The target is the beta subunit of methionyl-tRNA synthetase from the Microgenomates group.

Target sequence: MDTVTFQEFQKLNIRVGTIKHVSLPEGSEKLYRLKVDCGEEWGVRIVFAGIKNFYSQEELMGKQIVVLVNLASKKFFNEESGGMLLAADEDGRPIFLQPEKPVKNGVKVR

Starting minibinder: SSEEEEEDALFARLEEEFNREAAAVLASMSPEELRRLSNETLEAAFNEIAERVFRRYGGRFPEGERPYVKVRRDADGKVELIVGYIDRR

All structures and outcomes here are computed predictions, plausible but not verified by measurement.

The first variant is I86Q. In the binder's second strand, Ile86 rests against the target's Gln57, Glu58 and Met61. The predicted change in binding is a large decrease, and the starting design remains the incumbent. The variant cannot be placed reliably on the target, so its contacts are unknown, but a polar amide probably suits this patch poorly.

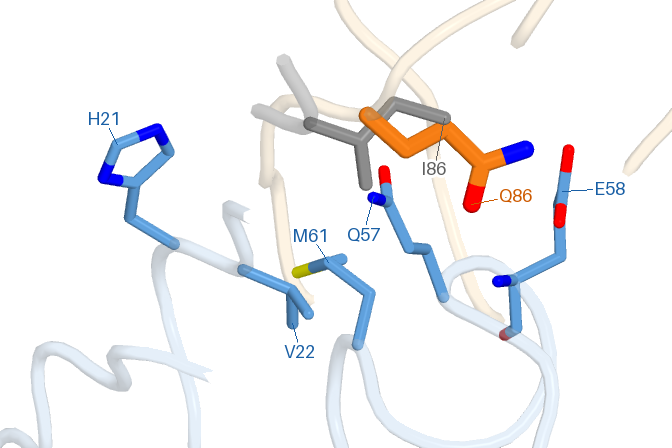
I86Q laid onto the earlier pose, with the old side chain gray, the new one orange and target residues, including Gln57, Glu58 and Met61, blue. These views use one predicted model apiece and draw its polar contacts as dashes; a bond that most other predictions lack is treated as absent in the text.

Y85L changes the neighboring residue. Tyr85 pairs its backbone with the target's Lys20 and Val22, while its side chain lies against target His21 and hydrogen-bonds to target Lys35. This variant is a keeper, predicted to bind far better, and becomes the incumbent. Leu85 retains the backbone pairing and the His21 contact but gives up the bond to Lys35. No new contact explains the gain; perhaps a smaller nonpolar side chain fits more easily where the strands meet.

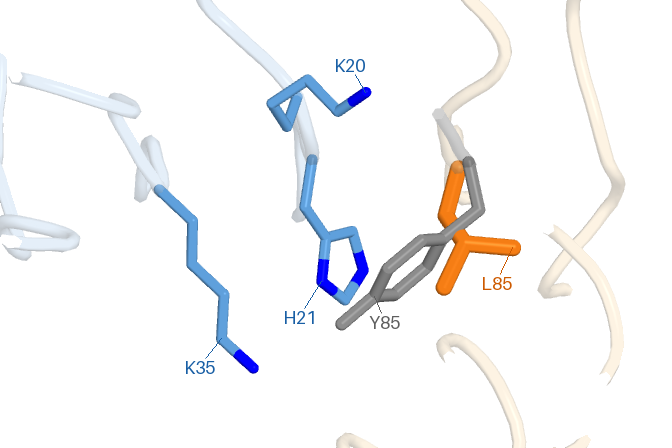
Y85L beside the target's Lys20, His21 and Lys35.

Y68L+K70R+V83I alters both binder strands. Tyr68 leans on target Glu58 and Met61, Lys70 hydrogen-bonds to their backbones, and the backbone of Val83 bonds to target Lys20. With these substitutions, the binder likely ranks alongside the incumbent, which stays. Leu68 and Ile83 preserve the old contacts, while Arg70 keeps the bond to Glu58 but not to Met61. An aromatic ring seems dispensable at position 68.

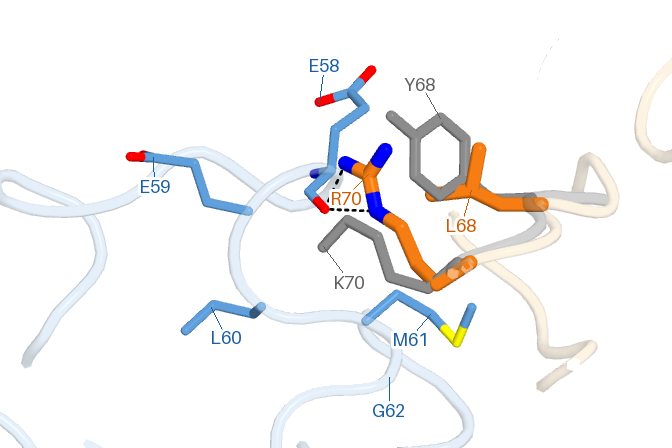
K70R and Y68L facing the target from Glu58 to Gly62.

In E7Y+V69L+R73K, the original residues only graze the target: Glu7 at its His21, Val69 at its Met61 and Arg73 at its Pro102. The computed verdict is greatly reduced binding. Tyr7 gains contacts with target His21 and Lys35, but binder Lys70, Ile82 and Val83 lose interactions with target Met61, Gly62 and Lys20, respectively. The binder's strands may have shifted, though no single substitution can be blamed.

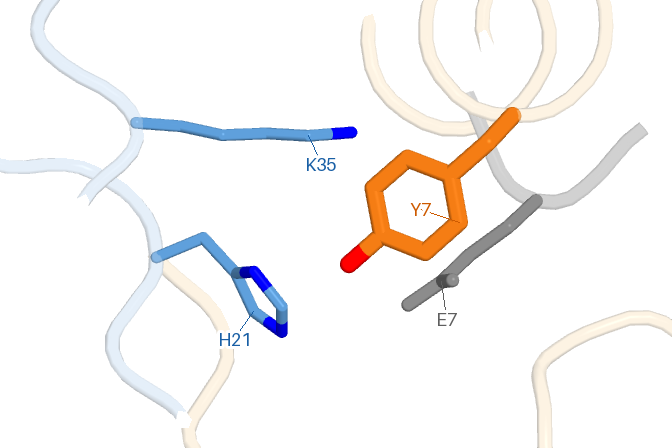
E7Y next to the target's His21 and Lys35.

K70R+V83I+D87E revisits Lys70 and Val83 and adds Asp87, which bonds through its backbone to target Val22 and Gln57 and touches target Ser23. Introduced into this binder, the set is predicted to be neutral, and it is not kept. Arg70 and Glu87 add hydrogen bonds to the target backbone at Glu59 and Leu24, but the backbone bonds from position 83 to Lys20 and from position 87 to Val22 disappear. Gains and losses may cancel.

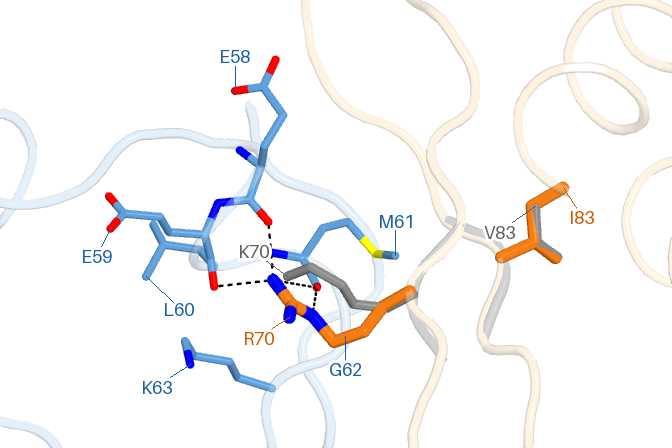
K70R and V83I with the target's Glu58 through Lys63.

K70R alone replaces the lysine that bonds to the backbones of target Glu58 and Met61. When it comes to this substitution, modelled binding stays about where it was, and the incumbent is unchanged. Arginine's branched tip also reaches the backbone of target Glu59, but it sits near the target's positive Lys63, and binder Arg72 leaves target Pro102. These costs could offset the extra bond.

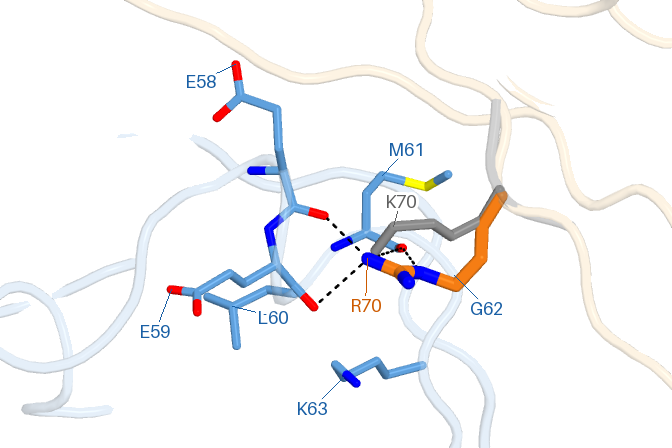
K70R near the target's Glu58, Glu59, Met61 and Lys63.

K70L+R73L+V83A replaces that same lysine, along with Arg73 near target Pro102 and Val83 opposite target Lys20. The expected effect on binding is a large decrease. Leu70 touches target Gly62, but its side chain cannot hydrogen-bond, and Ala83 loses the backbone bond to Lys20. Leaving the target's backbone carbonyls without a donor is a plausible cause, although the other substitutions may contribute.

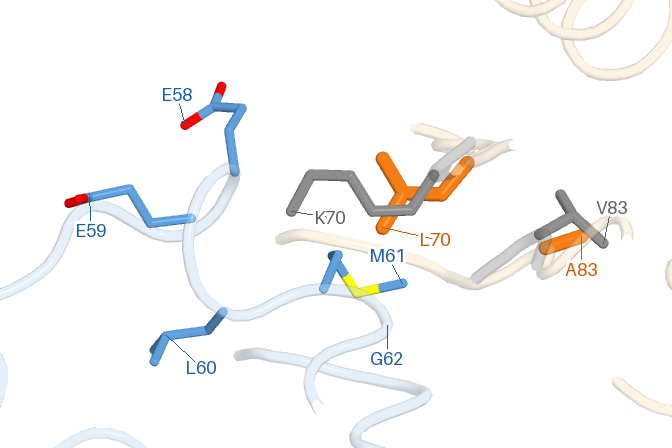
K70L and V83A with the target's Glu58 through Gly62.

D87E by itself lengthens the aspartate beside target Val22, Ser23 and Gln57. This variant brings no clear gain or loss in predicted binding and is set aside. Glu87 retains the old contacts and reaches the backbone of target Leu24. That bond apparently adds little, perhaps because a more flexible side chain must be held still to form it.

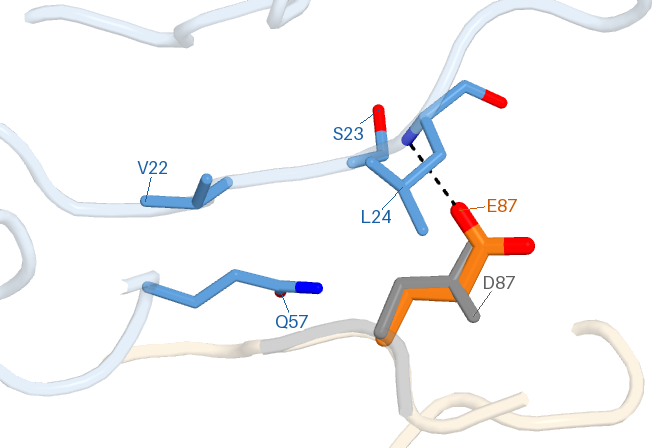
D87E among the target's Val22, Ser23, Leu24 and Gln57.

F46M+E65G+G84A changes Phe46, which has no lasting target contact, Glu65, which hydrogen-bonds to target His21, and Gly84, which brushes target Lys20 and Met61. With this set, the binder likely ranks far below the incumbent. No dependable bound arrangement emerges to explain why. A methyl group at 84 might crowd the paired strands, glycine at 65 might loosen the first strand, or methionine at 46 might disturb the binder's fold.

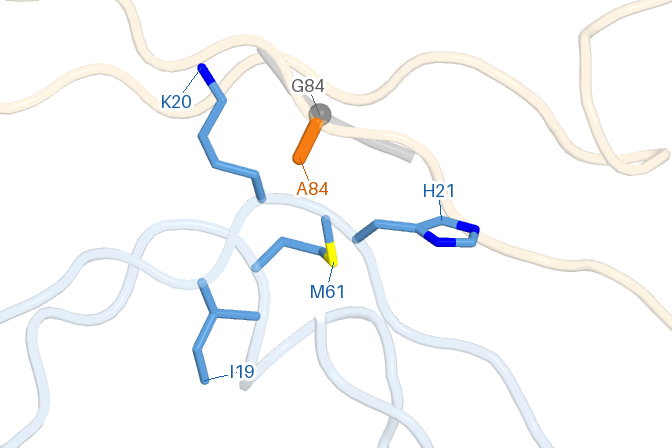
G84A with the target's Ile19, Lys20, His21 and Met61.

D8F+E15D+R88F concerns salt bridges: Asp8 and Glu15 in the binder's first helix pair with target Lys35 and Lys20, and Arg88 in its tail pairs with target Glu58. The predicted verdict is sharply reduced binding. Asp15 keeps its bridge, while Phe8 lies against target Lys35 and Val44, and Phe88 against Glu58. Binder Glu4 also loses its bridges to target Arg33 and Lys35. Aromatic packing seems a poor replacement for these charge pairs.

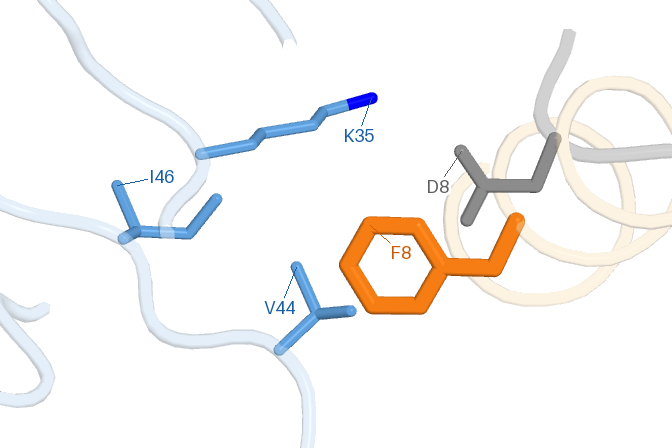
D8F beside the target's Lys35, Val44 and Ile46.

E15A+E65Q+R88N neutralizes the binder's partners for target Lys20, His21 and Glu58, respectively. Introduced together, these substitutions are a setback for predicted binding. Ala15 and Asn88 no longer engage the target, and Gln65 only skims His21. The lost polar interactions probably help collectively, but their individual shares are unknown.

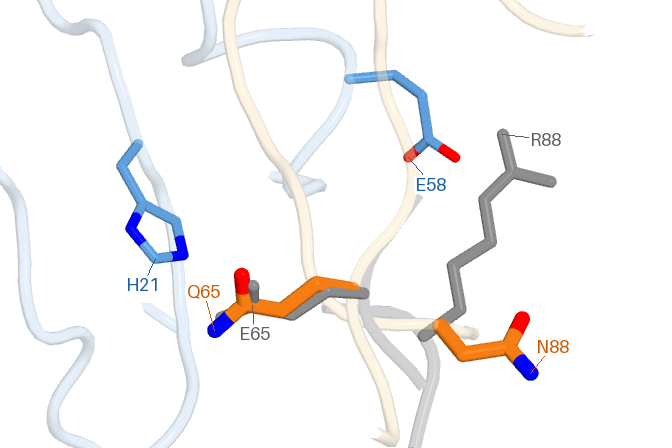
E65Q and R88N with the target's His21 and Glu58.

D8N+L85D+I86M changes Asp8, the partner of target Lys35, with Leu85 against target His21 and Ile86 against target Gln57, Glu58 and Met61. The computed change in binding is a steep decrease. The variant's placement is too uncertain to read contacts from. Putting a charge at the strand junction could be costly, as could losing the salt bridge or isoleucine's branched shape.

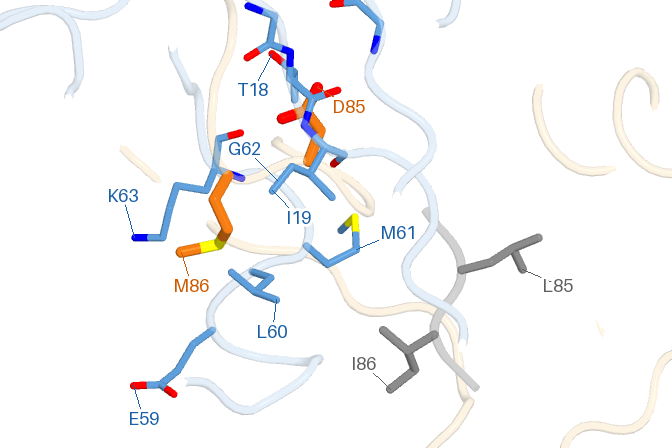
L85D and I86M laid onto the earlier pose, with target residues including Thr18, Ile19, Asp37 and Met61.

D8W+L85N+R88Y replaces Asp8 and Arg88, bridged to target Lys35 and Glu58, and Leu85 beside target His21. This variant is one to drop, predicted to bind far worse. Trp8 and Tyr88 still touch those charged partners but cannot form salt bridges. Asn85 keeps the backbone pairing without the His21 contact, which suggests that pairing alone is not enough.

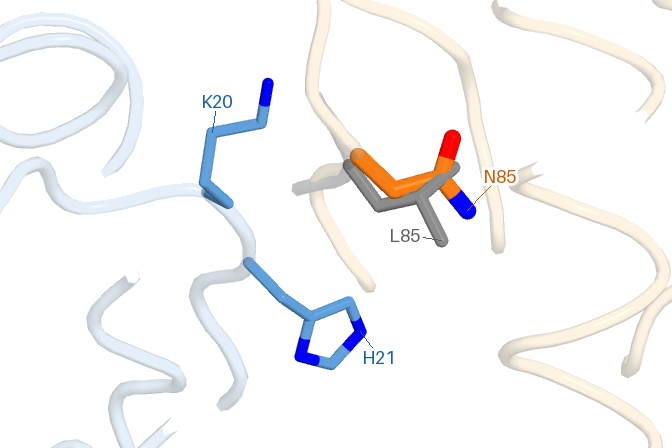
L85N beside the target's Lys20 and His21.

E7W+G58A+K70R changes Glu7 at the edge of target His21, Gly58 in a binder loop with no lasting target contact, and Lys70, bonded to the target backbone. The variant is a keeper, expected to bind better, and becomes the incumbent. Trp7 lies across target His21 and Lys35, and binder Glu65 settles against His21 as Leu85 leaves it. Arg70 bonds to the backbones of target Glu58, Glu59 and Met61, while Ala58 stays out of contact. Since K70R alone looks neutral, the broad indole ring or a stiffer loop may help, but neither is tested separately. The earlier Tyr7 variant makes similar contacts and fares badly, so a ring here is no guarantee.

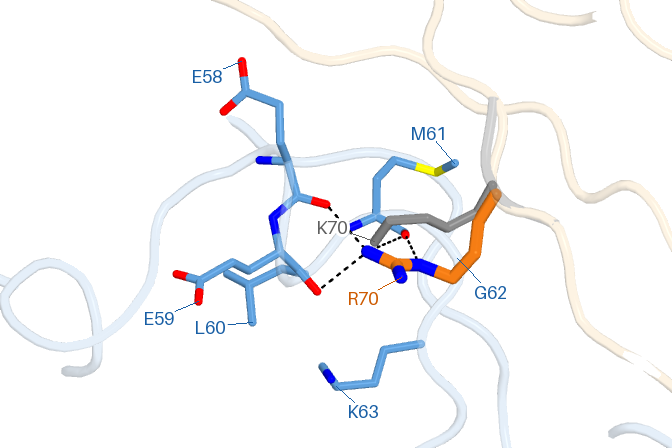
K70R facing the target's Glu58 through Lys63.

E40P replaces a glutamate in the binder's third helix that does not engage the target. With it, the binder likely ranks level with the incumbent, which stays. Pro40 makes no lasting contact either. Proline often disrupts helices, but this position appears to tolerate it.

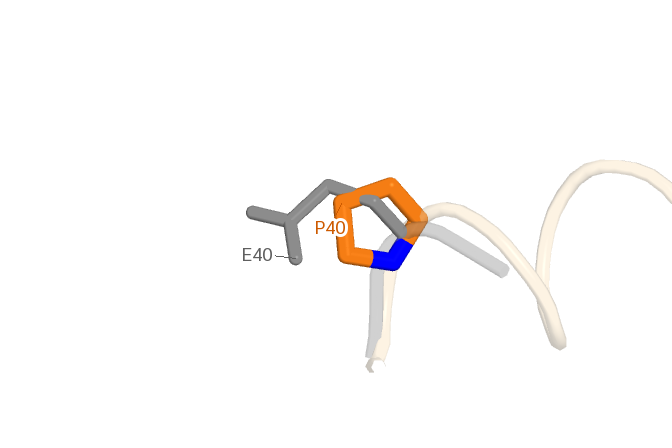
E40P, with no target residue close enough to draw.

E4D+D74W+G84Q changes Glu4, bridged to target Arg33 and Lys35 near the like-charged target Glu79, along with Asp74, which grazes target Pro102, and Gly84, close to target Lys20 and Met61. The modelled verdict is much weaker binding. Without a trustworthy complex, the cause is open. Aspartate may be too short for the bridges, though a second poor result involving Gly84 hints that there is little room at that position.

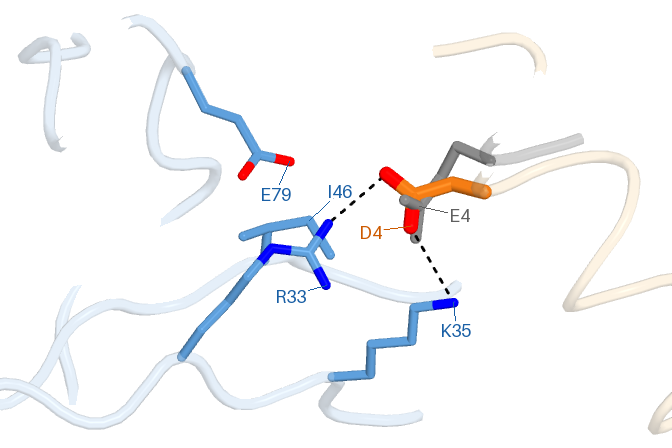
E4D with the target's Arg33, Lys35, Ile46 and Glu79.

L10A trims a leucine in the binder's first helix that has no persistent target contact. Introduced into this binder, it is predicted to be neutral and is not kept. Ala10 also stays clear of the target, so the larger side chain seems unnecessary for the interface.

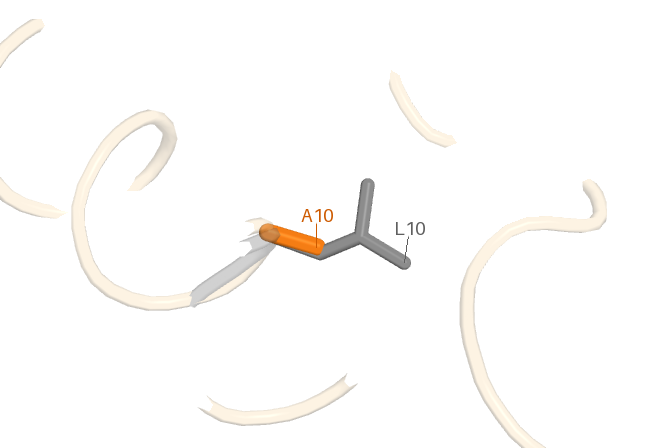
L10A, with no target residue within drawing range.

The best design overall carries E7W+G58A+K70R+Y85L and is predicted to bind far better than the start, with a confidently modelled interface.

Final sequence: SSEEEEWDALFARLEEEFNREAAAVLASMSPEELRRLSNETLEAAFNEIAERVFRRYAGRFPEGERPYVRVRRDADGKVELIVGLIDRR

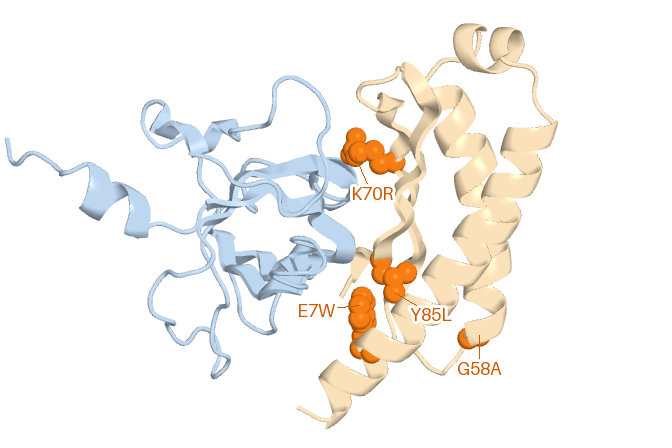
The final complex, with the target pale blue, the binder pale orange and the side chains that differ from the start as orange spheres.

The predictions favor a binder that pairs its second strand with the target's Lys20 and Val22 through the backbone at positions 85 and 87. Leucine at 85 is the only substitution to give a gain on its own, and nonpolar Ile86 suits the patch around target Met61. Position 87 accepts either acidic residue, position 68 appears to accept tyrosine or leucine, and position 70 favors a long hydrogen-bond donor, lysine or arginine, for the target backbone from Glu58 to Met61.

Around that center, the favored designs keep acidic side chains at 4, 8 and 15 opposite the target's Arg33, Lys35 and Lys20, with Glu65 and possibly Trp7 helping at target His21. The clearest thing to avoid is glutamine at 86. Evidence from combined substitutions also argues, less directly, against aspartate or asparagine at 85, leucine at 70, anything larger than glycine at 84, and trading the charges at 8, 15 or 88 for neutral side chains.